# Mutating a nanobody against a DUF4325 domain-containing protein

Target, a DUF4325 domain-containing protein from Gammaproteobacteria: MLKIKAFDLVGKNAISMQSGTKLNDAISTALLKGEVVEIDFSGVSLYASPFFNASVGILLKDISIDDLLERMKIINCNDIGISLLNTVIQNAISYYSGQNNITDTLNKHEG

Starting nanobody (numbered sequentially, not by an antibody scheme): QVQLVESGGGLVQPGGSLRLSCAASGITISTAIVGWYRQAPGKQRELVARSYSDDYTKYADSVKGRFTISRDNDKSTVYLQMNSLKPEDTAVYYCNILAWSSSSDPAYTSWGQGTQVTVSS

Computed backbone of the complex, before any changes:
């Protein structure tokens, strides 16, 4: 399990696309290989959607939502940050699946 | 705290219909992945339906065309409309919500207590 302290990468303000890219760079290779990653948000106080879009939303381009839910672990993120994360993920699911996912429907297996 | 309460189960004849409800509290369902699972006696729990978004839903092959998952975000309620019920649909049905949360659990997975559906003549 890879453990990342977001504060060490982005400081107290997780608000920009640039800071999101820093987190993505630290986590994406491990997640793509099927490793579990724990992201600790202790010390982070401000959150915005551009950060989560660049850090995790983009992962849904290459990782299924089911795999991401299993592999990406979030701790010490406040309620505002969690709400933004879930919103960003929902929008990313819609964006990447909004291309008519007939294949996903036809390839359904037990969950 | 997240709580899920399933209701709407019961005894129904083959070919009948039921609508299951799952009242959710302590979580926003509009940004969550919501689903229904079932467990028949002596079997493993199996996926019935899962809604990733309003536009992206998966169904088990055994229920396609007969069951419909939906949600009412304003009422924080997930539904499963079950039509053309068959004896093999007899099971305890469970609501499930998946989202990240501020708890220590890596992906928050909540289950309700279940509601019994029995399809027999």

All structures and binding changes described here were predicted by computation rather than measured.

## Thr28→Ser/Val34→Met/Asp54→Asn

The first mutant changed binder Thr28 and Val34 in CDR1 and Asp54 in CDR2, none of which had a steady contact with the target. With these mutations in place, the binder was predicted to bind about as before, so the starting design was kept.

The pose nevertheless shifted. Asn54 hydrogen-bonded to target Asn91 and the backbone of target Gln90, while binder Ile33 and Ser53 also engaged Gln90. Ser28 and Met34 found no lasting partner. New contacts, then, did not guarantee a predicted gain.

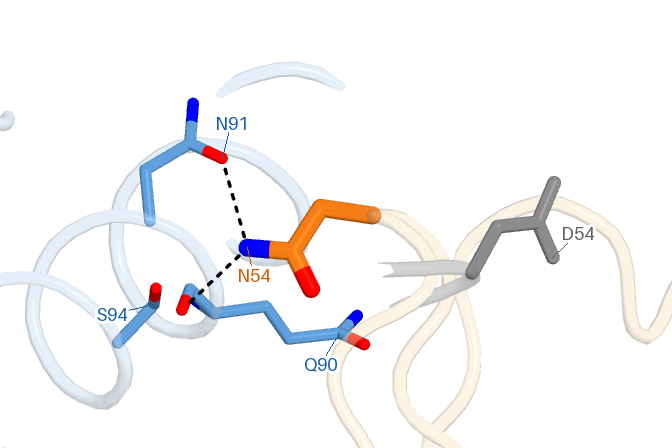
Asp54→Asn near target Gln90, Asn91 and Ser94 (blue), with the old side chain gray, the new one orange and the old binder laid onto the new pose. The close-ups each come from a single predicted structure, whose polar contacts are dashed; the discussion ignores those that don't recur across predictions.

## Tyr52→Leu/Lys58→Phe/Asp105→Glu

Binder Tyr52, in CDR2, lay against target Ile65, Asp66 and Ile93, hydrogen-bonding to Asp66 and, through its backbone, to target Gln90. Binder Lys58 and Asp105 only grazed target Asp104 and Ile74, respectively. Introducing the three mutations sharply lowered the predicted affinity, and they were dropped.

The mutant could not be placed reliably on the target. Losing the tyrosine's ring and hydroxyl was a plausible cause, though it could not be separated from the other changes.

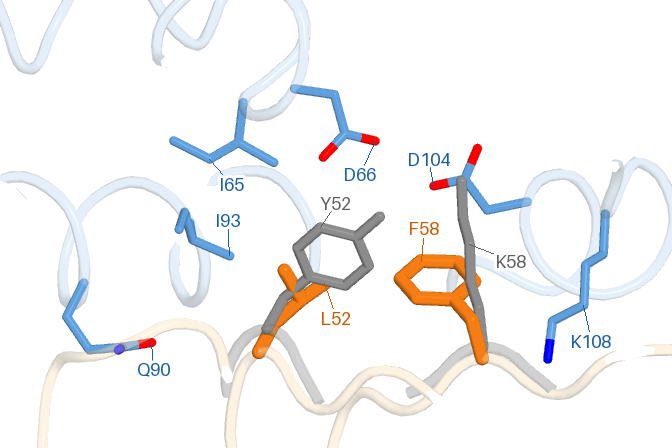
Tyr52→Leu/Lys58→Phe laid onto the earlier pose, with target residues including Ile65, Asp66, Ile93 and Asp104.

## Asp55→Gly

Binder Asp55, in CDR2, had no regular partner on the target. Against the best design so far, still the starting one, the glycine mutant's predicted binding was judged far worse, and it was set aside.

No dependable pose emerged, and the contacts did not explain the loss.

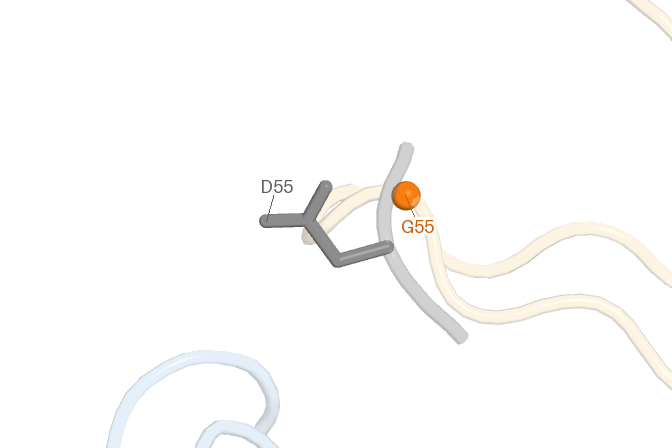
Asp55→Gly laid onto the earlier pose, with no target residue close enough to draw.

## Tyr56→Phe/Ser103→Val/Ser104→Thr

Binder Tyr56, in CDR2, rested on target Ile93 and Ser97, while Ser103 and Ser104 in CDR3 brushed target Ile74 and Ile75. For this mutant, predicted affinity fell, and the starting design stayed.

Phe56 kept the same packing partners, whereas Val103 and Thr104 made no steady contact. Either the missing hydroxyl or the two β-branched residues, which restrict a loop's backbone, could have been responsible.

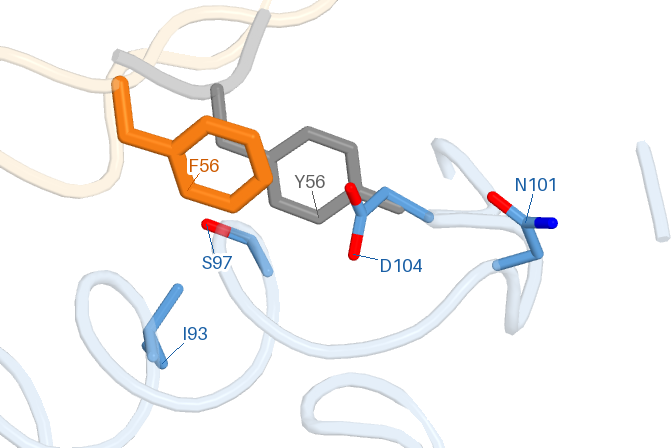
Tyr56→Phe with target Ile93, Ser97, Asn101 and Asp104.

## Asp55→Gly/Leu98→Ala/Pro106→Gly

Here Asp55→Gly was joined by two CDR3 mutations. Binder Leu98 had leaned on target Leu69, and Pro106 had skimmed target Lys73. Together the mutations stabilized the modelled complex, making this the best design so far.

Ala98 still reached Leu69, and Gly106 lightly touched target Ile74. The pose shifted, giving binder Ile33, Tyr52 and Ser53 new contacts with target Gln90. A smaller side chain and freer loops may have let the binder settle differently. No single mutation could take the credit, and the poor showing of Asp55→Gly alone suggested that context mattered.

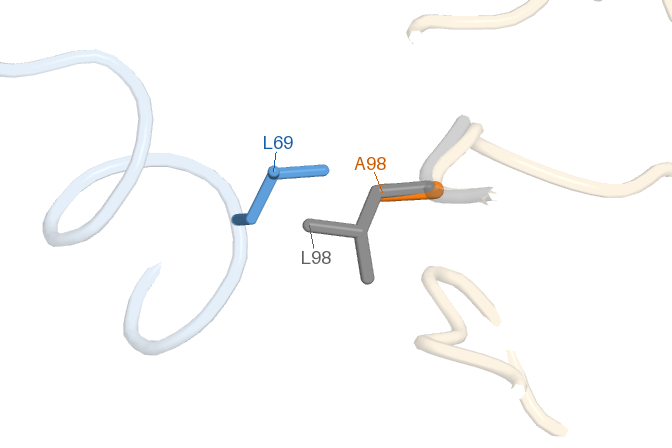
Leu98→Ala beside target Leu69.

## Trp100→Phe

Binder Trp100, in CDR3, sat in a hydrophobic patch formed by target Ile65, Leu68, Leu69, Met72, Ile74, Leu85 and Ile89. Its indole hydrogen-bonded to the Met72 backbone, and its own backbone to target Asn86. Computed binding was essentially unaltered with phenylalanine, so tryptophan stayed.

Phe100 covered most of the patch but lost Ile74 and the bond to Met72. Binder Ser102 traded its hydrogen bond with target Asp79 for bonds to the backbone of target Asn76 and Cys77. Aromatic packing seemed to matter more than the indole's hydrogen bond, although the Ser102 rearrangement may have compensated.

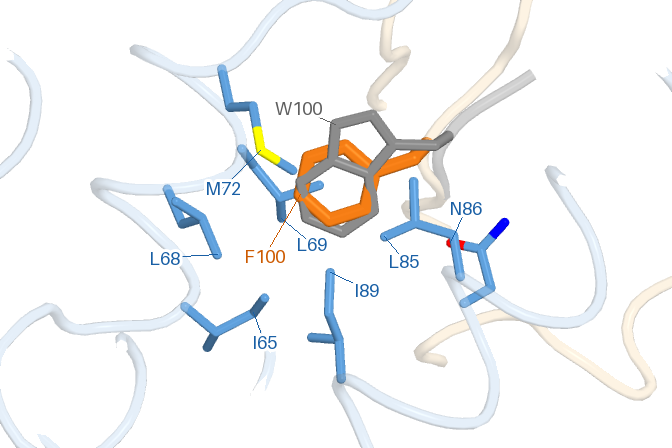
Trp100→Phe among target Ile65, Leu68, Leu69, Met72, Leu85, Asn86 and Ile89.

## Tyr56→Lys

In the shifted pose, binder Tyr56 lay against target Ser94 and Ser97. Once lysine replaced it, the binder was predicted to bind far more loosely, and tyrosine was retained.

Lys56 reached only Ser94. A flexible, charged chain was probably a poor substitute for a broad ring at the end of this target helix.

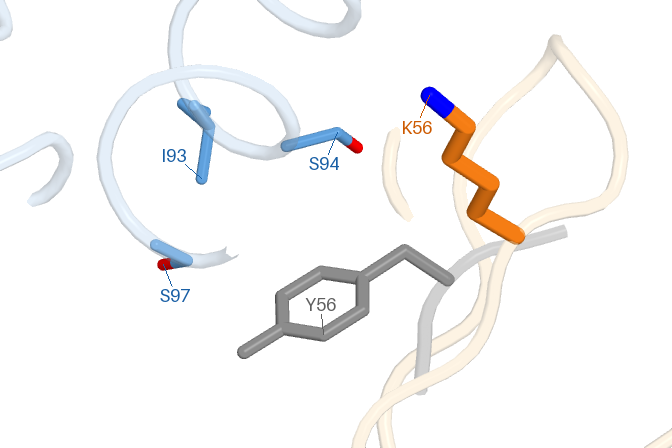
Tyr56→Lys with target Ile93, Ser94 and Ser97.

## Tyr52→Trp

Binder Tyr52 now nestled against target Gln90 and Ile93. Introducing tryptophan greatly lowered the predicted affinity, and the mutation was discarded.

Trp52 kept both partners, and binder Gly106 gained a backbone-to-backbone hydrogen bond with target Ile74, but binder Tyr56 lost its contact with target Ser94. The larger ring may have disturbed its neighbours, though these modest changes hardly explained so large a loss.

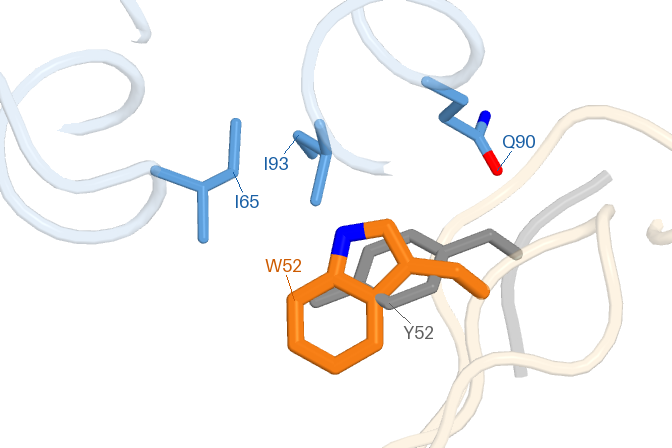
Tyr52→Trp with target Ile65, Gln90 and Ile93.

## Asp54→Asn

By this stage binder Asp54 was hydrogen-bonded to target Ser94. Compared with the best design so far, the asparagine mutant's predicted binding was judged better, and it was carried forward.

Asn54 kept that bond and added others to target Asn91 and the backbone of target Gln90. An amide can donate hydrogen bonds as well as accept them, so it probably suited this polar stretch of helix better than a carboxylate. The same mutation had brought no net gain in the first mutant, with different companions and a different parent.

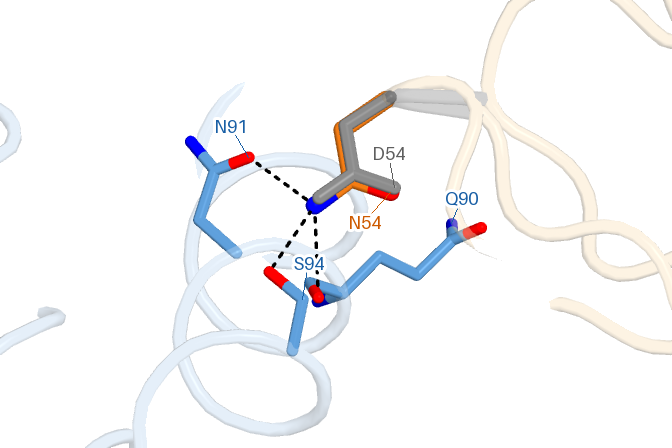
Asp54→Asn with target Gln90, Asn91 and Ser94.

## Ile33→Asp/Ala98→Val/Trp100→Tyr

Binder Ile33, in CDR1, contacted target Ile65 and Gln90, Ala98 now only brushed target Leu69, and Trp100 occupied the hydrophobic patch. For the triple mutant, predicted affinity fell steeply, and none of the mutations was kept.

Its position on the target was too uncertain to read contacts from. A charge beside Ile65 and a hydroxyl in the patch could each have been costly, but this mutant did not distinguish them.

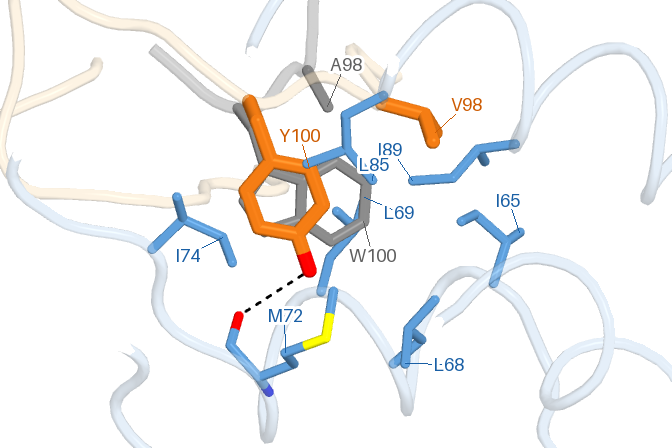
Ala98→Val/Trp100→Tyr with target residues including Ile65, Leu69, Met72 and Ile89.

## Ile33→Phe

This mutation enlarged binder Ile33, next to target Ile65 and Gln90, while keeping it hydrophobic. It destabilized the modelled complex, so isoleucine remained.

Phe33 kept both contacts and also reached target Ile89. The rigid ring may have fitted the space less well, despite touching more of the target.

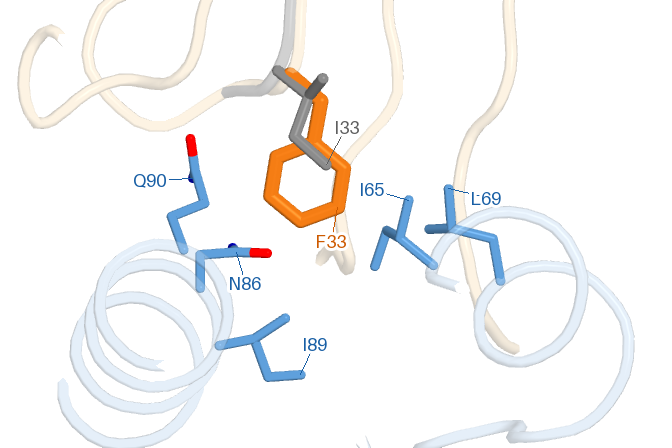
Ile33→Phe with target Ile65, Leu69, Asn86, Ile89 and Gln90.

## Trp100→Tyr

Binder Trp100, in the hydrophobic patch and bonded to the backbone of target Met72, was now mutated to tyrosine alone. Much weaker binding was computed, and tryptophan stayed.

Tyr100 hydrogen-bonded to the backbone of target Leu68 and Met72 and reached target Ile82, but no longer lay against target Ile65. Since phenylalanine had been tolerated in an earlier design, the hydroxyl was the likely problem. Its hydrogen bonds may not have repaid the cost of leaving water for such greasy surroundings.

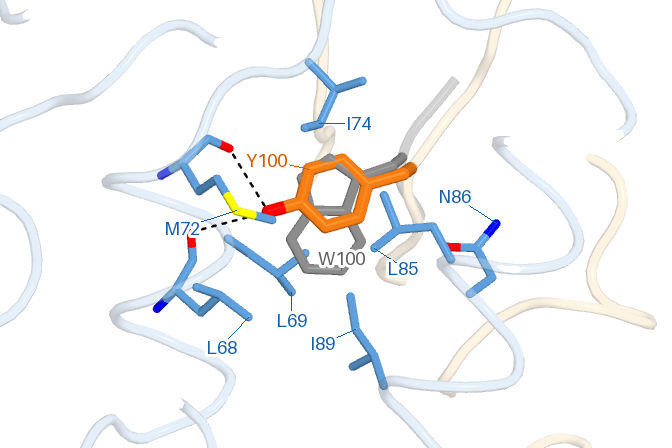
Trp100→Tyr among target Leu68, Leu69, Met72, Ile74, Leu85, Asn86 and Ile89.

## Tyr52→Gly/Ser53→Leu/Asp105→Glu

Binder Tyr52 rested on target Gln90 and Ile93, Ser53 hydrogen-bonded to Gln90 through both side chain and backbone, and Asp105 skimmed the target strand from Lys73 to Ile75. With all three replaced, the binder was expected to bind far more loosely, and the mutant was dropped.

Gly52 scarcely reached Gln90. Leu53 touched target Thr87 and Gln90 but kept only the backbone bond, Glu105 met Ile75, and binder Asn54 lost its bond to target Ser94. The new packing probably could not offset the damage across CDR2.

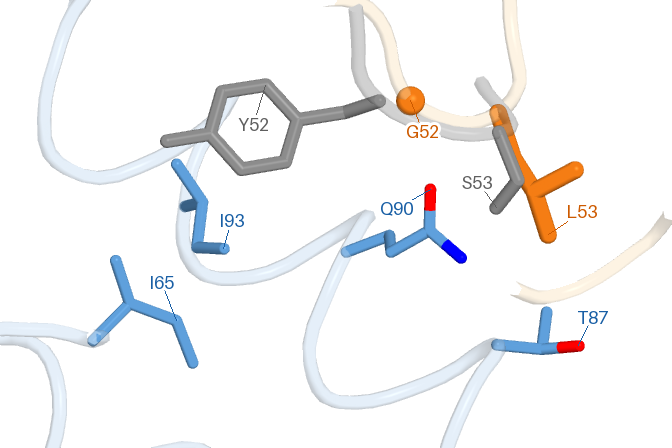
Tyr52→Gly/Ser53→Leu with target Ile65, Thr87, Gln90 and Ile93.

## Ala98→Tyr

Binder Ala98 made only glancing contact with target Leu69. Introducing tyrosine lowered the predicted affinity by a wide margin, so alanine was kept.

Tyr98 made fuller contact with Leu69, which did not itself explain the loss. Bulk here may have hindered close seating of the binder, consistent with the gain when Leu98 was trimmed alongside other mutations.

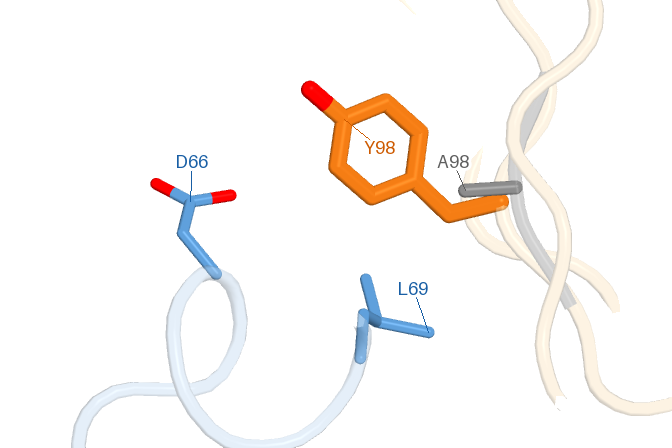
Ala98→Tyr with target Asp66 and Leu69.

## Val34→Met

Binder Val34, in CDR1, had no persistent target contact. Against the best design so far, the methionine mutant's predicted binding was judged better, and it was adopted.

Met34 had no such contact either, leaving the gain unexplained at the interface. This position usually points into a nanobody's core, so methionine may have changed how the binding loops were supported.

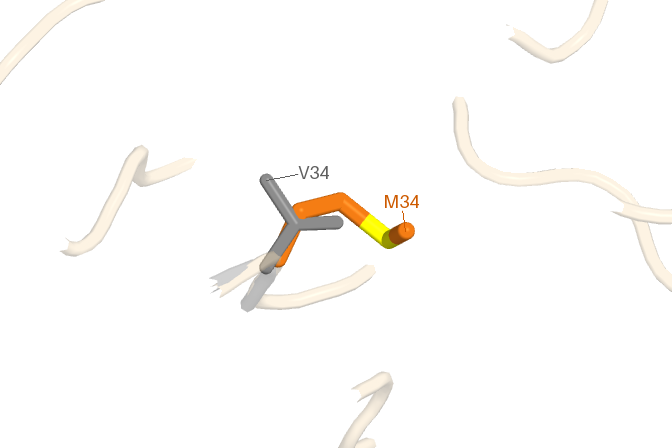
Val34→Met, with no target residue close enough to draw.

## Ala99→Leu

Binder Ala99, in CDR3, lightly touched target Leu69 and Asn86. For the leucine mutant, predicted affinity rose, and it became the best design so far.

Leu99 touched the same residues just as lightly, so the contacts offered no explanation. It may have steadied the loop carrying neighbouring Trp100.

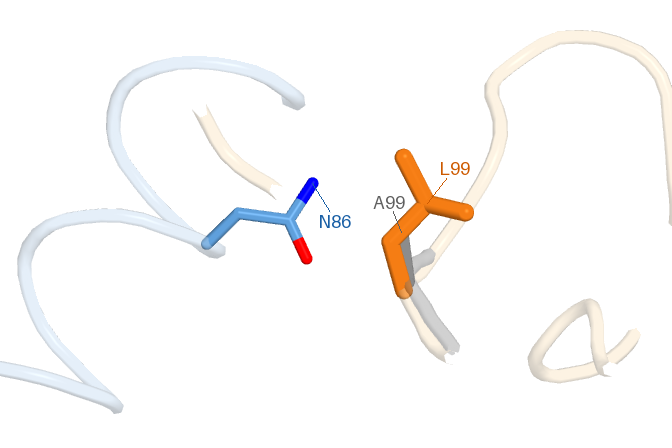
Ala99→Leu near target Asn86.

## Asn54→Ile

Binder Asn54 hydrogen-bonded to target Asn91, Ser94 and the Gln90 backbone. Replacing it with isoleucine destabilized the modelled complex, and asparagine was retained.

Ile54 lay against Gln90 and Asn91, but its side chain could form no hydrogen bonds. This supported the inference that the site favored the amide's polar contacts.

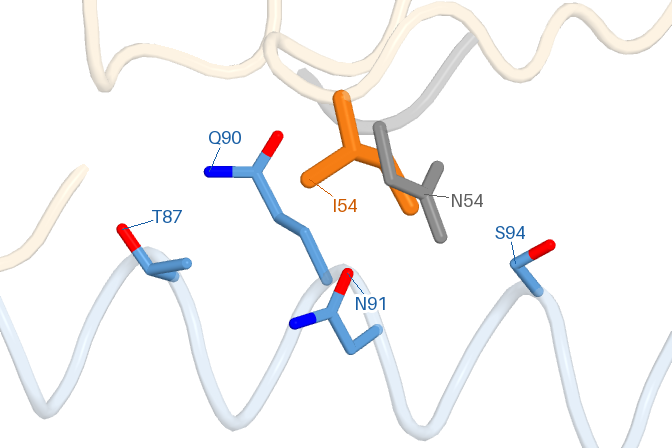
Asn54→Ile with target Thr87, Gln90, Asn91 and Ser94.

## Thr31→Ser

Binder Thr31, in CDR1, hydrogen-bonded to target Gln90 through its backbone. Computed binding was about the same with serine, so threonine stayed.

Ser31 made the same bond, which presumably had no need of threonine's methyl group.

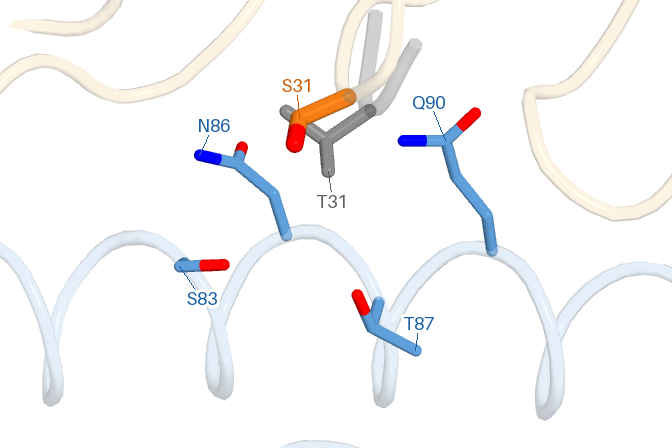
Thr31→Ser with target Ser83, Asn86, Thr87 and Gln90.

## The resulting design

The best design overall carried Val34→Met/Asp54→Asn/Asp55→Gly/Leu98→Ala/Ala99→Leu/Pro106→Gly. It was predicted to bind far better than the starting nanobody, with a confidently modelled interface.

Final sequence: QVQLVESGGGLVQPGGSLRLSCAASGITISTAIMGWYRQAPGKQRELVARSYSNGYTKYADSVKGRFTISRDNDKSTVYLQMNSLKPEDTAVYYCNIALWSSSSDGAYTSWGQGTQVTVSS

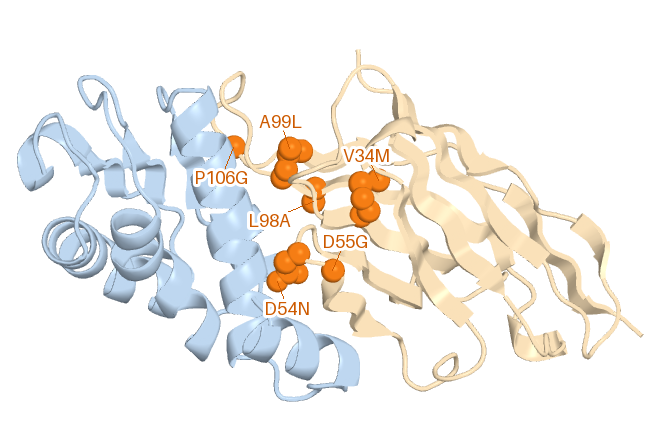
The whole final complex, with the target pale blue, the binder pale orange and the side chains that differ from the start as orange spheres.

## What this target wants from a binder

The predictions favored a binder that engaged two neighbouring surfaces. The hydrophobic patch around target Ile65, Leu69, Met72 and Ile89 took tryptophan or phenylalanine at binder position 100, with a small alanine at 98. The target helix around Gln90 to Ser94 was best served by isoleucine at binder position 33, tyrosines at 52 and 56, and hydrogen bonds from Ser53 and Asn54. Binder Arg50 added a salt bridge to target Asp66, and Ser102 a hydrogen bond to target Asp79, though neither was tested by mutation.

Binder Met34 and Leu99 each improved predicted binding with little or no target contact, whereas the glycines at 55 and 106 were favored only as a set with Ala98. The predictions argued against larger rings at binder positions 33, 52 and 98, tyrosine at 100, lysine at 56, a hydrophobic replacement for Asn54, and combinations that removed the ring of Tyr52.